A phenylalanine sits on a helix of our target, its greasy ring next in sequence to a glutamate and about a turn from an arginine. The protein that carries it is a DUF6894 domain-containing protein from Microvirga, and the binder is a nanobody.

The target's sequence: MPRFFFHIRDVRLGLSRDELGLDCPDVEAAYLEACRAGLDLRHEFVARGQSPQDFSIVIANAAHEFVSELPFTVVFGHRMAKNNAHP

The starting nanobody: QVQLQESGGGLVQPGGSLRLSCAASGYTSSTYMDNWVRQAPGEGREWVSGIRGKDGSTYYADSVKGRFTIARDNVKNTLYLLMDSLKSDDTAVYYCARVFLYARGSDHFSYWGQGTQVTVSS

In silico complex, binder last:
């Protein structure tokens, strides 16, 4: 089963690396996992006073190649359904 | 906020065993990695072991593989590190860290305890 890595990018502080990864069947499953996991972090954003605009999830494969990037504004917009661009 | 408190450290003889505990309280997400990280005097922090909250997968640094066991009791919200065959090189302050998403315990969205001292000495 392929392994994917879910890094967190902060526009101010750079990349927070996932050094362990998670086994997912394919890229689509990895993307859906990033969405689900990102939504779980909403409470932490509020608790820490952090703006979703400043963060994204960067998905890489086992060869450490870029696969996709999922901004937290998009993650939280999927939950809200009507937000095409978050301020 | 998440608060973490380590306990169970102490003085132990080489070859001995010790169990560390880390009690967690406060708000939590279902997506996290719990970690043990240690720091010997005058040295940087060394990641020791991790357990993924989602599926319970366990990971170990090569220096402790086969000697240490990480475990988590989800009912008590408590992380454990069972340390066997202890060596003088294991002497350090041991910290637990909860990192949300899948990163190790040195990154954003992390919470750290105050640490517990483990001393392996004859």
């Amino acid at each position: 089963m392929p392994r994917f890595f879910f890094h967190i990018r902060d526009v101010r502080l750079g990349l927070s690396r996932d050094e362990l990864g998670l086994d997912c069947p394919d890229v689509e499953a990895a993307y859906l996992e990033a969405c689900r996991a990102g939504l779980d972090l909403r409470h932490e954003f509020v608790a820490r006073g952090q703006s979703p605009q400043d963060f994204s999830i960067v998905i890489a494969n086992a060869a450490h190649e870029f696969v996709s990037e999922l901004p937290f504004t998009v993650v939280f917009g999927h939950r809200m359904a009507k937000n095409n661009a978050h301020p | 906020q998440v608060q973490l408190q380590e306990s169970g450290g102490g003085l132990v003889q080489p070859g001995g065993s010790l169990r560390l505990s880390c009690a967690a309280s406060g708000y939590t997400s279902s997506t996290y990695m719990d970690n043990w990280v240690r720091q010997a005097p005058g040295e940087g922090r060394e990641w020791v072991s991790g357990i993924r909250g989602k599926d319970g997968s366990t990971y170990y640094a090569d220096s402790v593989k086969g000697r240490f066991t990480i475990a988590r009791d989800n009912v008590k919200n408590t992380l454990y590190l069972l340390m066997d065959s202890l060596k003088s090189d294991d002497t350090a302050v041991y910290y637990c860290a909860r990192v949300f998403l899948y990163a190790r315990g040195s990154d954003h969205f992390s919470y750290w305890g105050q640490g517990t001292q483990v001393t392996v000495s004859s």

Every structure and every verdict on binding here is computed, not measured. Residues are numbered sequentially along each chain, without an antibody numbering scheme. Each design makes changes to the best nanobody so far, the incumbent, within its binding loops CDR1, CDR2 and CDR3.

The first design puts lysine in place of Tyr102 in CDR3. The starting nanobody has no reliable placement on the target, so its contacts are unknown. Taken on its own, the change appears to disfavor predicted binding. It trades an aromatic ring for a flexible positive charge, but no trustworthy pose shows why that matters.

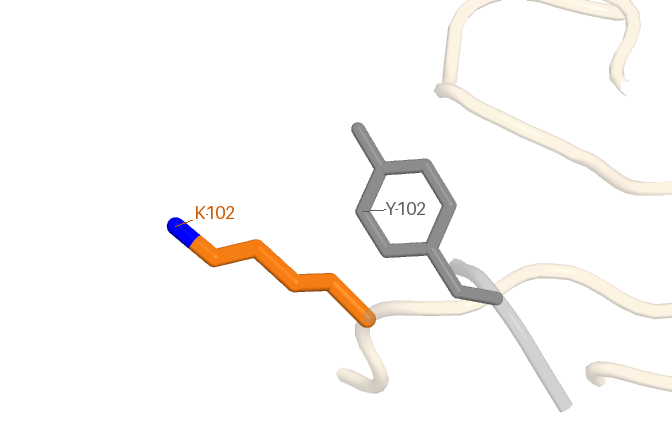
Lysine in place of Tyr102, with the old binder overlaid on the new pose; old side chains are gray, new ones orange and target residues blue, though none is near enough to draw here. Only one of the repeated predictions is pictured each time, with dashes for its possible hydrogen bonds; some don't hold up in repeat predictions, and the text doesn't count them.

Next come isoleucine in place of Thr31, tryptophan in place of Arg52, alanine in place of Arg104 and asparagine in place of His108, spanning all three loops. With the binder so modified, its predicted affinity falls. Its position stays uncertain, leaving the loss unexplained.

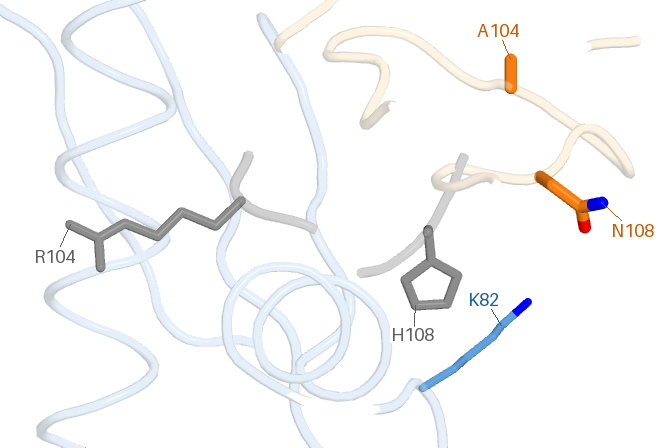
Asparagine in place of His108 and alanine in place of Arg104, overlaid near target Lys82.

Within CDR3, a design tries arginine in place of Phe100, asparagine in place of Asp107, tyrosine in place of Phe109 and tryptophan in place of Tyr111. Per the model, these probably lower affinity. Making both phenylalanines more polar may be costly, though there are no dependable contacts to check.

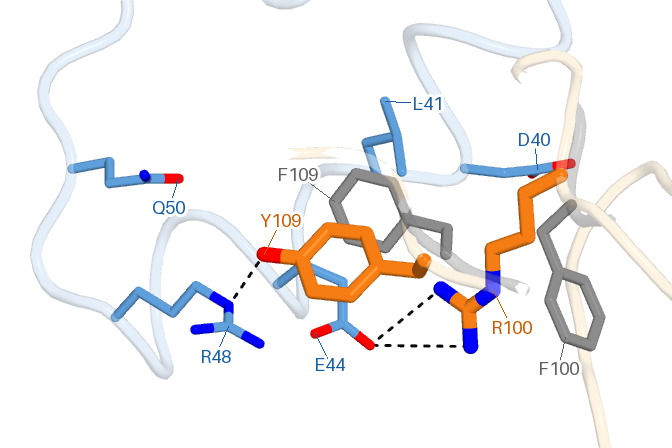
Tyrosine in place of Phe109 and arginine in place of Phe100, overlaid near target Leu41, Glu44 and Arg48.

In CDR2, phenylalanine in place of Tyr59 removes just a hydroxyl. Against the target, this makes for an essentially unchanged binder in the prediction. The hydroxyl seems dispensable, but the change is not kept.

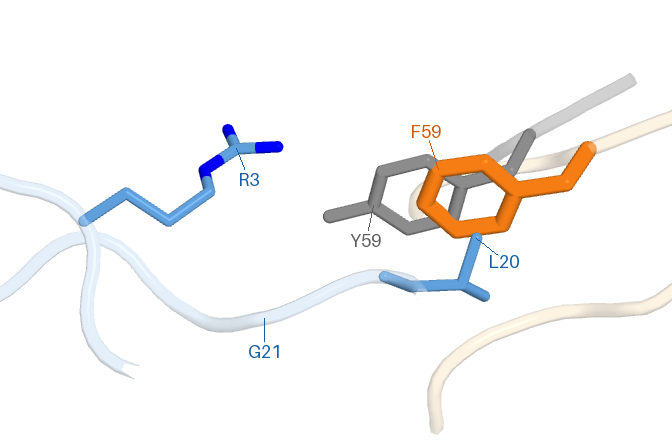
Phenylalanine in place of Tyr59, with target Arg3, Leu20 and Gly21.

The same change returns alongside phenylalanine in place of Tyr27 in CDR1, plus tyrosine in place of Arg104 and isoleucine in place of Asp107 in CDR3. If tested, this design is expected to come out level with the incumbent. It does settle into a pose: Phe59 and Tyr104 rest on target Leu20, Ile107 grazes target Arg48, and Phe27 finds no lasting partner. The starting design stays.

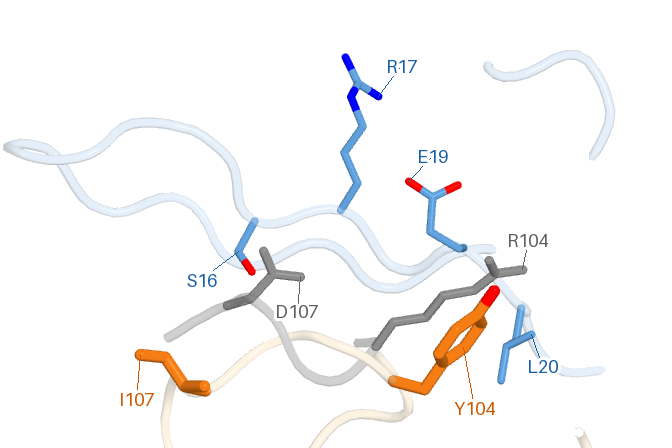
Tyrosine in place of Arg104 and isoleucine in place of Asp107, with target Arg17, Glu19 and Leu20.

Another design combines serine in place of Lys54 in CDR2 with phenylalanine in place of Tyr102, aspartate in place of His108 and leucine in place of Phe109. Placed in the incumbent, the set seems unfavorable to predicted binding. No clear pose emerges to point to a cause.

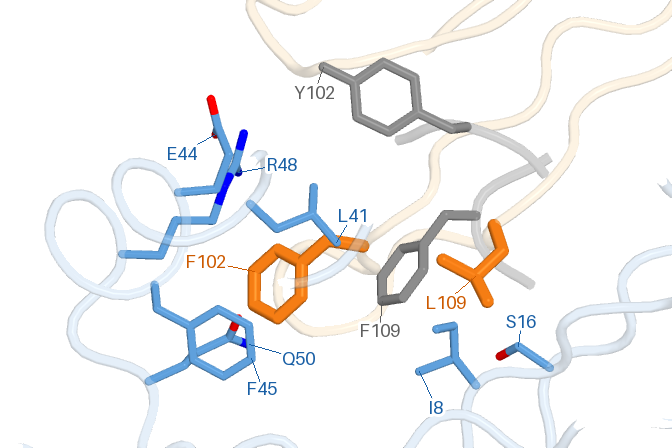
Phenylalanine in place of Tyr102 and leucine in place of Phe109, overlaid near target Ile8, Leu41 and Phe45.

Alanine in place of Tyr102 cuts that side chain down to a methyl group. By itself, it appears to disfavor modelled binding. Contacts remain unresolved, but since lysine also fares worse, the tyrosine probably supplies something useful.

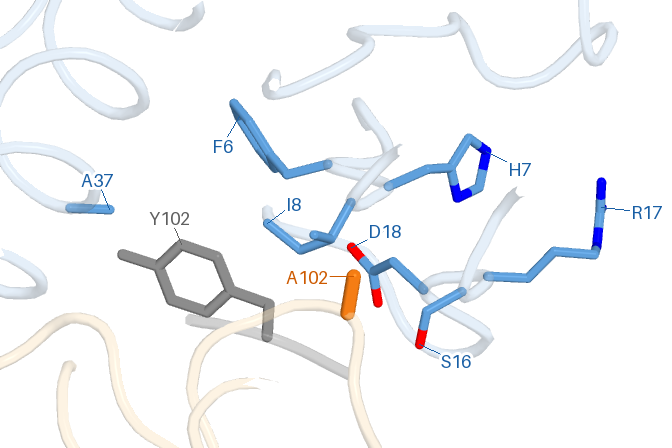
Alanine in place of Tyr102, with target Phe6, Ile8 and Asp18.

Now CDR1 takes serine in place of Thr31 and threonine in place of Met33, CDR2 leucine in place of Gly53, and CDR3 threonine in place of Ala103. Through these changes, predicted affinity rises, and this becomes the incumbent. Ser31 lies against target Ala37 and hydrogen-bonds to target Asp40, while Thr103 leans on target Arg17. Thr33 only brushes target Leu20, and Leu53 has no steady partner. A small hydroxyl suits an exposed carboxylate, so Ser31 may help, but the credit belongs to the group.

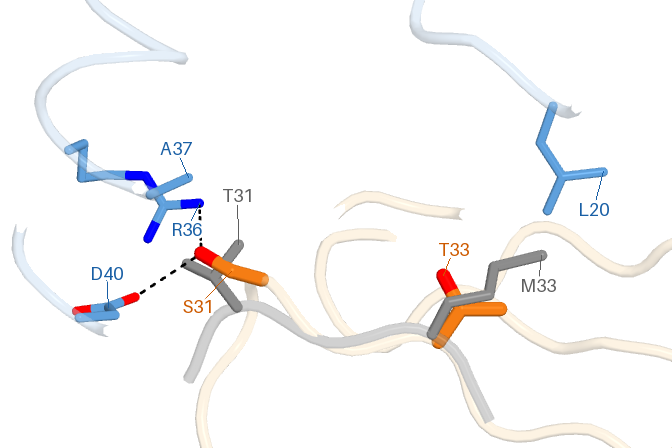
Serine in place of Thr31 and threonine in place of Met33, with target Leu20, Ala37 and Asp40.

The next design has valine in place of Thr33, glutamine in place of Thr103, lysine in place of Arg104 and leucine in place of Phe109. In the incumbent, Arg104 forms a salt bridge with target Glu19, and Phe109 nestles among target Ile8, Leu41, Glu44, Phe45 and Phe55. According to the model, the set probably lowers affinity. Lys104 keeps the bridge, Gln103 hydrogen-bonds to the same glutamate, and Val33 meets target Leu20. Leu109, however, reaches only target Ile8 and Phe45, and binder Leu101 slips off that isoleucine. Thinner hydrophobic packing may outweigh the gains.

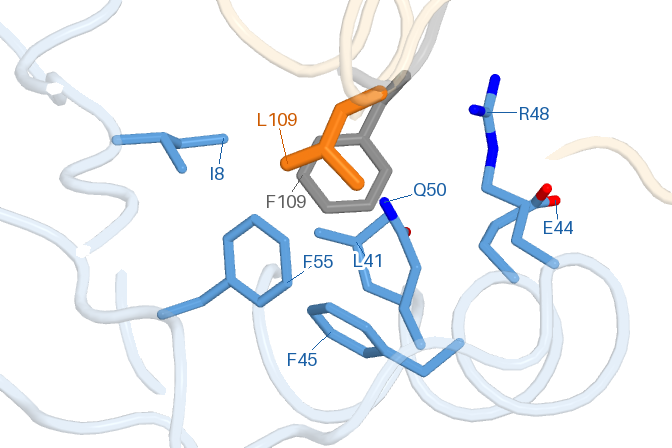
Leucine in place of Phe109, with target Ile8, Leu41, Phe45 and Phe55.

Leucine in place of Phe109 is then joined by arginine in place of Lys54, alanine in place of Thr103 and glutamate in place of His108. Lys54 pairs with target Glu33, while His108 hydrogen-bonds to target Asp10. The combination makes for a worse predicted binder. Arg54 preserves the ion pair, but Ala103 only skims the target, and Glu108 sets a negative charge beside target Asp10. That repulsion plausibly costs more than a new hydrogen bond to target Gln50 returns.

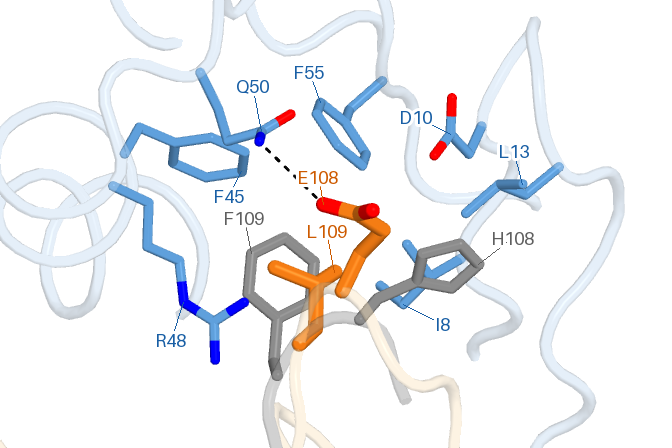
Glutamate in place of His108 and leucine in place of Phe109, with target Asp10, Phe45 and Gln50.

What about leucine in place of Phe109 alone, in that largely hydrophobic patch? Put to the test, it is expected to finish level with the incumbent, and it is not adopted. Leu109 holds on to target Ile8, Phe45 and Phe55, while binder Ser31 and Tyr32 pick up target Leu41, perhaps offsetting losses elsewhere. The leucine alone is therefore unlikely to explain the previous two results.

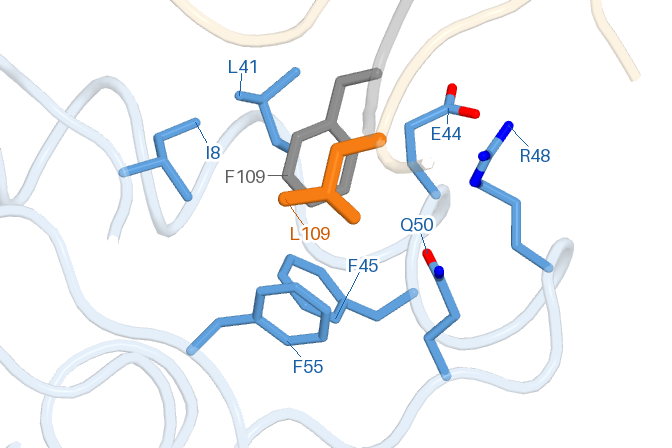
Leucine in place of Phe109, with target Ile8, Glu44, Phe45 and Phe55.

Leucine in place of Tyr102 removes a ring that touches target Phe6, Asp18, Leu20 and Leu22, along with a hydrogen bond to target Glu33. In the incumbent, this seems unfavorable to computed binding. The pose becomes uncertain, suggesting that greasiness alone cannot stand in for a flat ring with a polar tip.

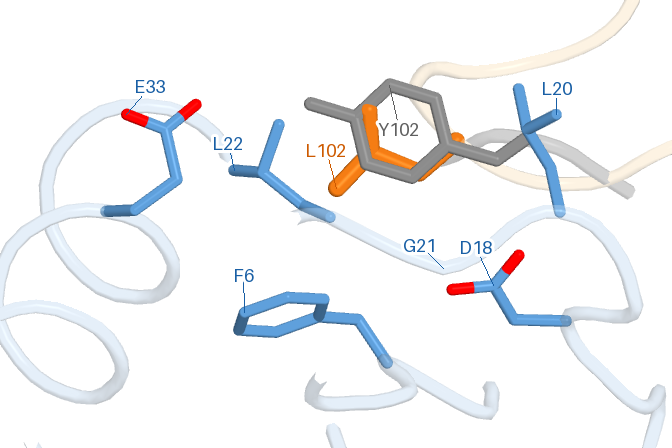
Leucine in place of Tyr102, with target Phe6, Leu20, Leu22 and Glu33.

Next are threonine in place of Ser31, arginine in place of Lys54, isoleucine in place of Thr103 and lysine in place of Arg104. The outgoing residues contact target Asp40, Glu33, Arg17 and Glu19, respectively. Taken together, the changes appear to disfavor predicted binding. Every charge is conserved, yet the nanobody no longer docks convincingly, and no single cause stands out.

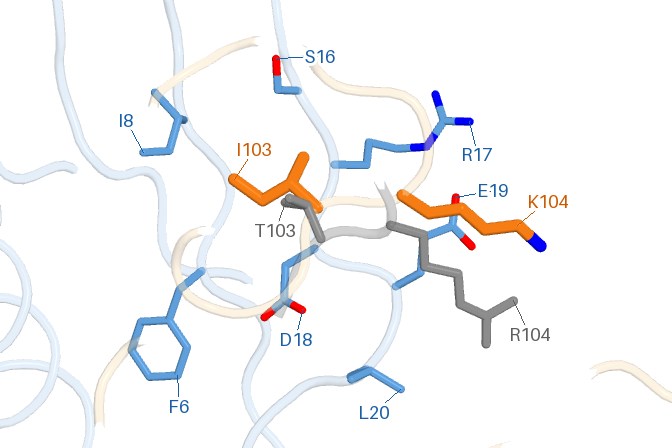
Isoleucine in place of Thr103 and lysine in place of Arg104, with target Ser16, Arg17 and Glu19.

Another set has glutamine in place of Tyr27, leucine in place of Arg52, asparagine in place of Tyr102 and aspartate in place of Thr103. Tyr27 and Arg52 hydrogen-bond to the target's backbone at Asp40 and Gly21, while the other two lie against target Phe6 and Arg17. With these modifications, computed affinity falls. No reliable pose remains; losing two aromatic rings is one possible reason.

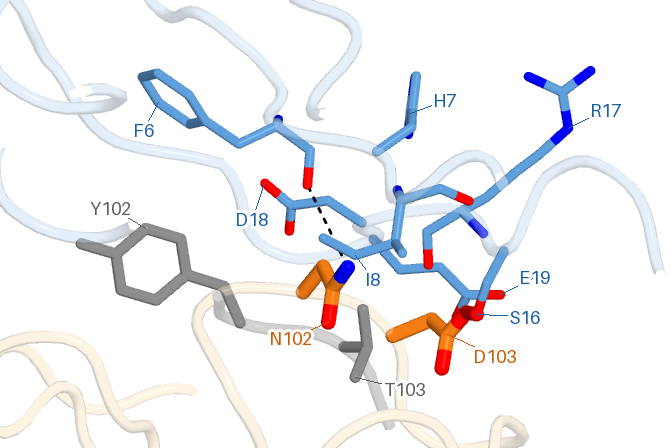
Asparagine in place of Tyr102 and aspartate in place of Thr103, with target Phe6, Arg17 and Asp18.

Proline in place of Asp55 alters a CDR2 residue that hardly reaches target Leu22. Per the model, it probably lowers affinity. Pro55 makes no lasting contact, and neighboring Lys54 stops packing against target Leu22 and Glu33, although some contacts form elsewhere. Proline's restricted backbone may reshape the loop.

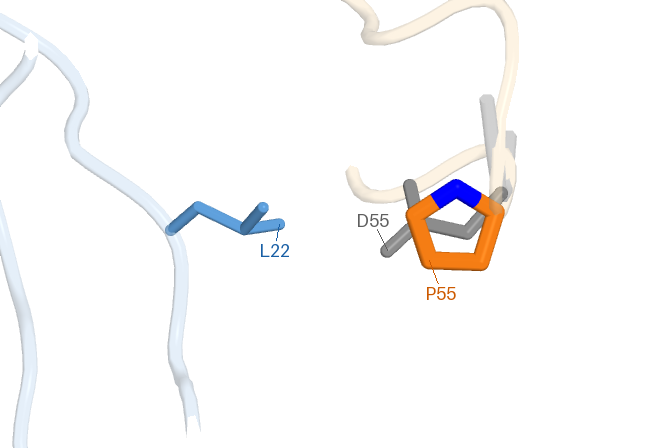
Proline in place of Asp55, with target Leu22.

The following design puts leucine in place of Lys54, phenylalanine in place of Tyr59, glutamate in place of Gly105 and leucine in place of Phe109. Lys54 touches target Leu22 and pairs with Glu33, but also sits near the target's positive Arg36. Tyr59 rests on target Leu20, Gly105 in CDR3 has no steady partner, and Phe109 occupies the hydrophobic patch. Against the target, these make for a far better predicted binder, and all are carried forward.

Leu54 keeps target Leu22 without the charge conflict, and Phe59 stays on target Leu20. Glu105 grazes target Ser16, Leu109 now extends to target Phe72, and binder Tyr27 gains target Leu41 and Glu44. The changes at 59 and 109 are each neutral alone in earlier designs, which hints at Leu54, Glu105 or a joint effect.

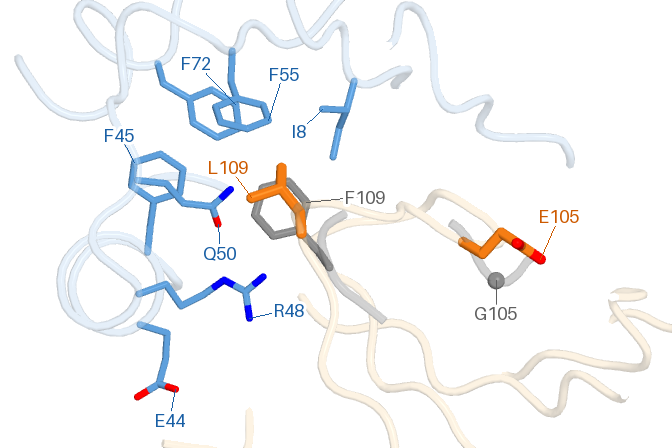
Leucine in place of Phe109 and glutamate in place of Gly105, with target Ile8, Phe45, Phe55 and Phe72.

Threonine in place of Ser29 adds a methyl to a CDR1 residue that hydrogen-bonds to target Asp40. If tested, it is expected to come out far behind the incumbent. Thr29 keeps the bond, but binder Tyr27 loses its hydrogen bonds to that aspartate and its contact with target Leu41. The extra bulk may shift the loop, at a cost that new bonds from binder Ser30 and Tyr32 do not repay.

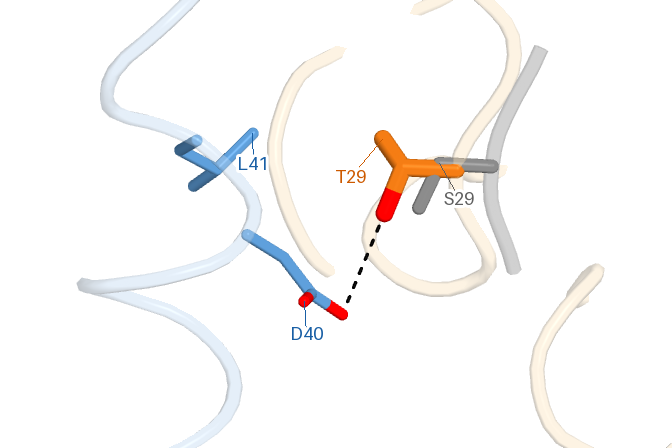
Threonine in place of Ser29, with target Asp40 and Leu41.

Arginine in place of Ser57 lengthens a CDR2 residue that only brushes target Leu20. Placed in the incumbent, it seems favorable to predicted binding, and it is kept. The contacts do not explain why: Arg57 lies near target Arg3, where like charges would ordinarily repel.

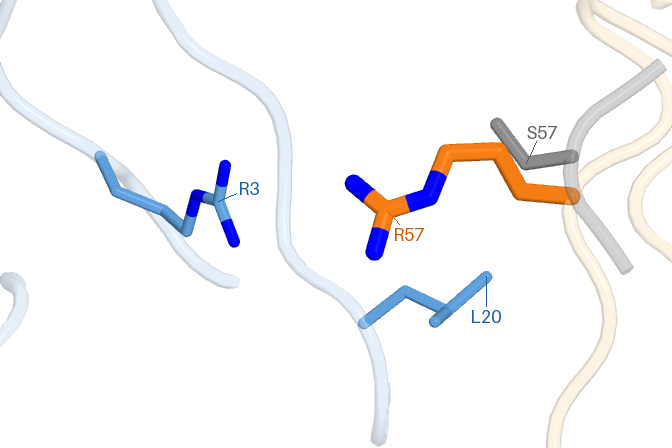
Arginine in place of Ser57, with target Arg3 and Leu20.

Then come tyrosine in place of Phe59, phenylalanine in place of Tyr102, alanine in place of Thr103 and glycine in place of His108. Phe59 covers target Glu19 and Leu20, and Thr103 lies across target His7, Ile8, Ser16 and Arg17. Tyr102 hydrogen-bonds to target Glu33 and Arg36, and His108 to target Asp10 and Arg12. Taken as a set, the changes appear to strongly disfavor predicted binding. The pose is no longer dependable, plausibly because CDR3 gives up both hydrogen-bonding groups and packing surface.

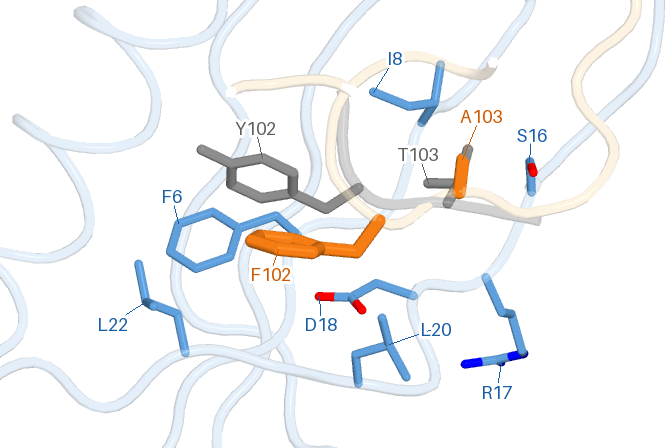
Phenylalanine in place of Tyr102 and alanine in place of Thr103, with target Phe6, Ile8 and Arg17.

The best design overall is the one that adds Arg57 to Ser31, Thr33, Leu53, Leu54, Phe59, Thr103, Glu105 and Leu109. It has a confidently modelled interface and is predicted to bind far better than the start.

Its sequence: QVQLQESGGGLVQPGGSLRLSCAASGYTSSSYTDNWVRQAPGEGREWVSGIRLLDGRTFYADSVKGRFTIARDNVKNTLYLLMDSLKSDDTAVYYCARVFLYTRESDHLSYWGQGTQVTVSS

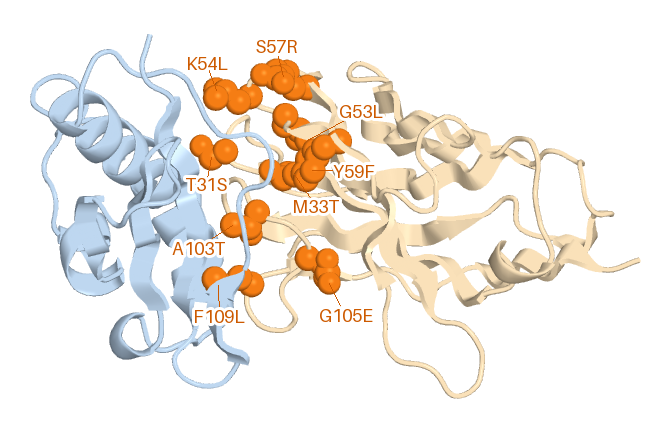
The final complex, with the target pale blue, the binder pale orange and side chains that differ from the start as orange spheres.

The predictions favor a binder whose CDR3 lays hydrophobic side chains at 100, 101 and 109 over the patch formed by target Ile8, Leu41, Phe45, Phe55 and Phe72, with either leucine or phenylalanine serving at 109. Around that core they favor polar partners: tyrosine at 102 for target Glu33 and Arg36, threonine at 103 against the strands, arginine at 104 for target Glu19, and histidine at 108 for target Asp10. In CDR1, Tyr27 and small serines at 29 and 31 gather around target Asp40. In CDR2, nonpolar residues at 54 and 59 cover target Leu22 and Leu20, and arginine is preferred at 57 for reasons unknown.

The clearest things to avoid, each isolated by a single change, are lysine, alanine or leucine at 102, threonine at 29 and proline at 55. Acidic residues at 108 also look unfavorable in the predictions, though they appear only alongside other changes.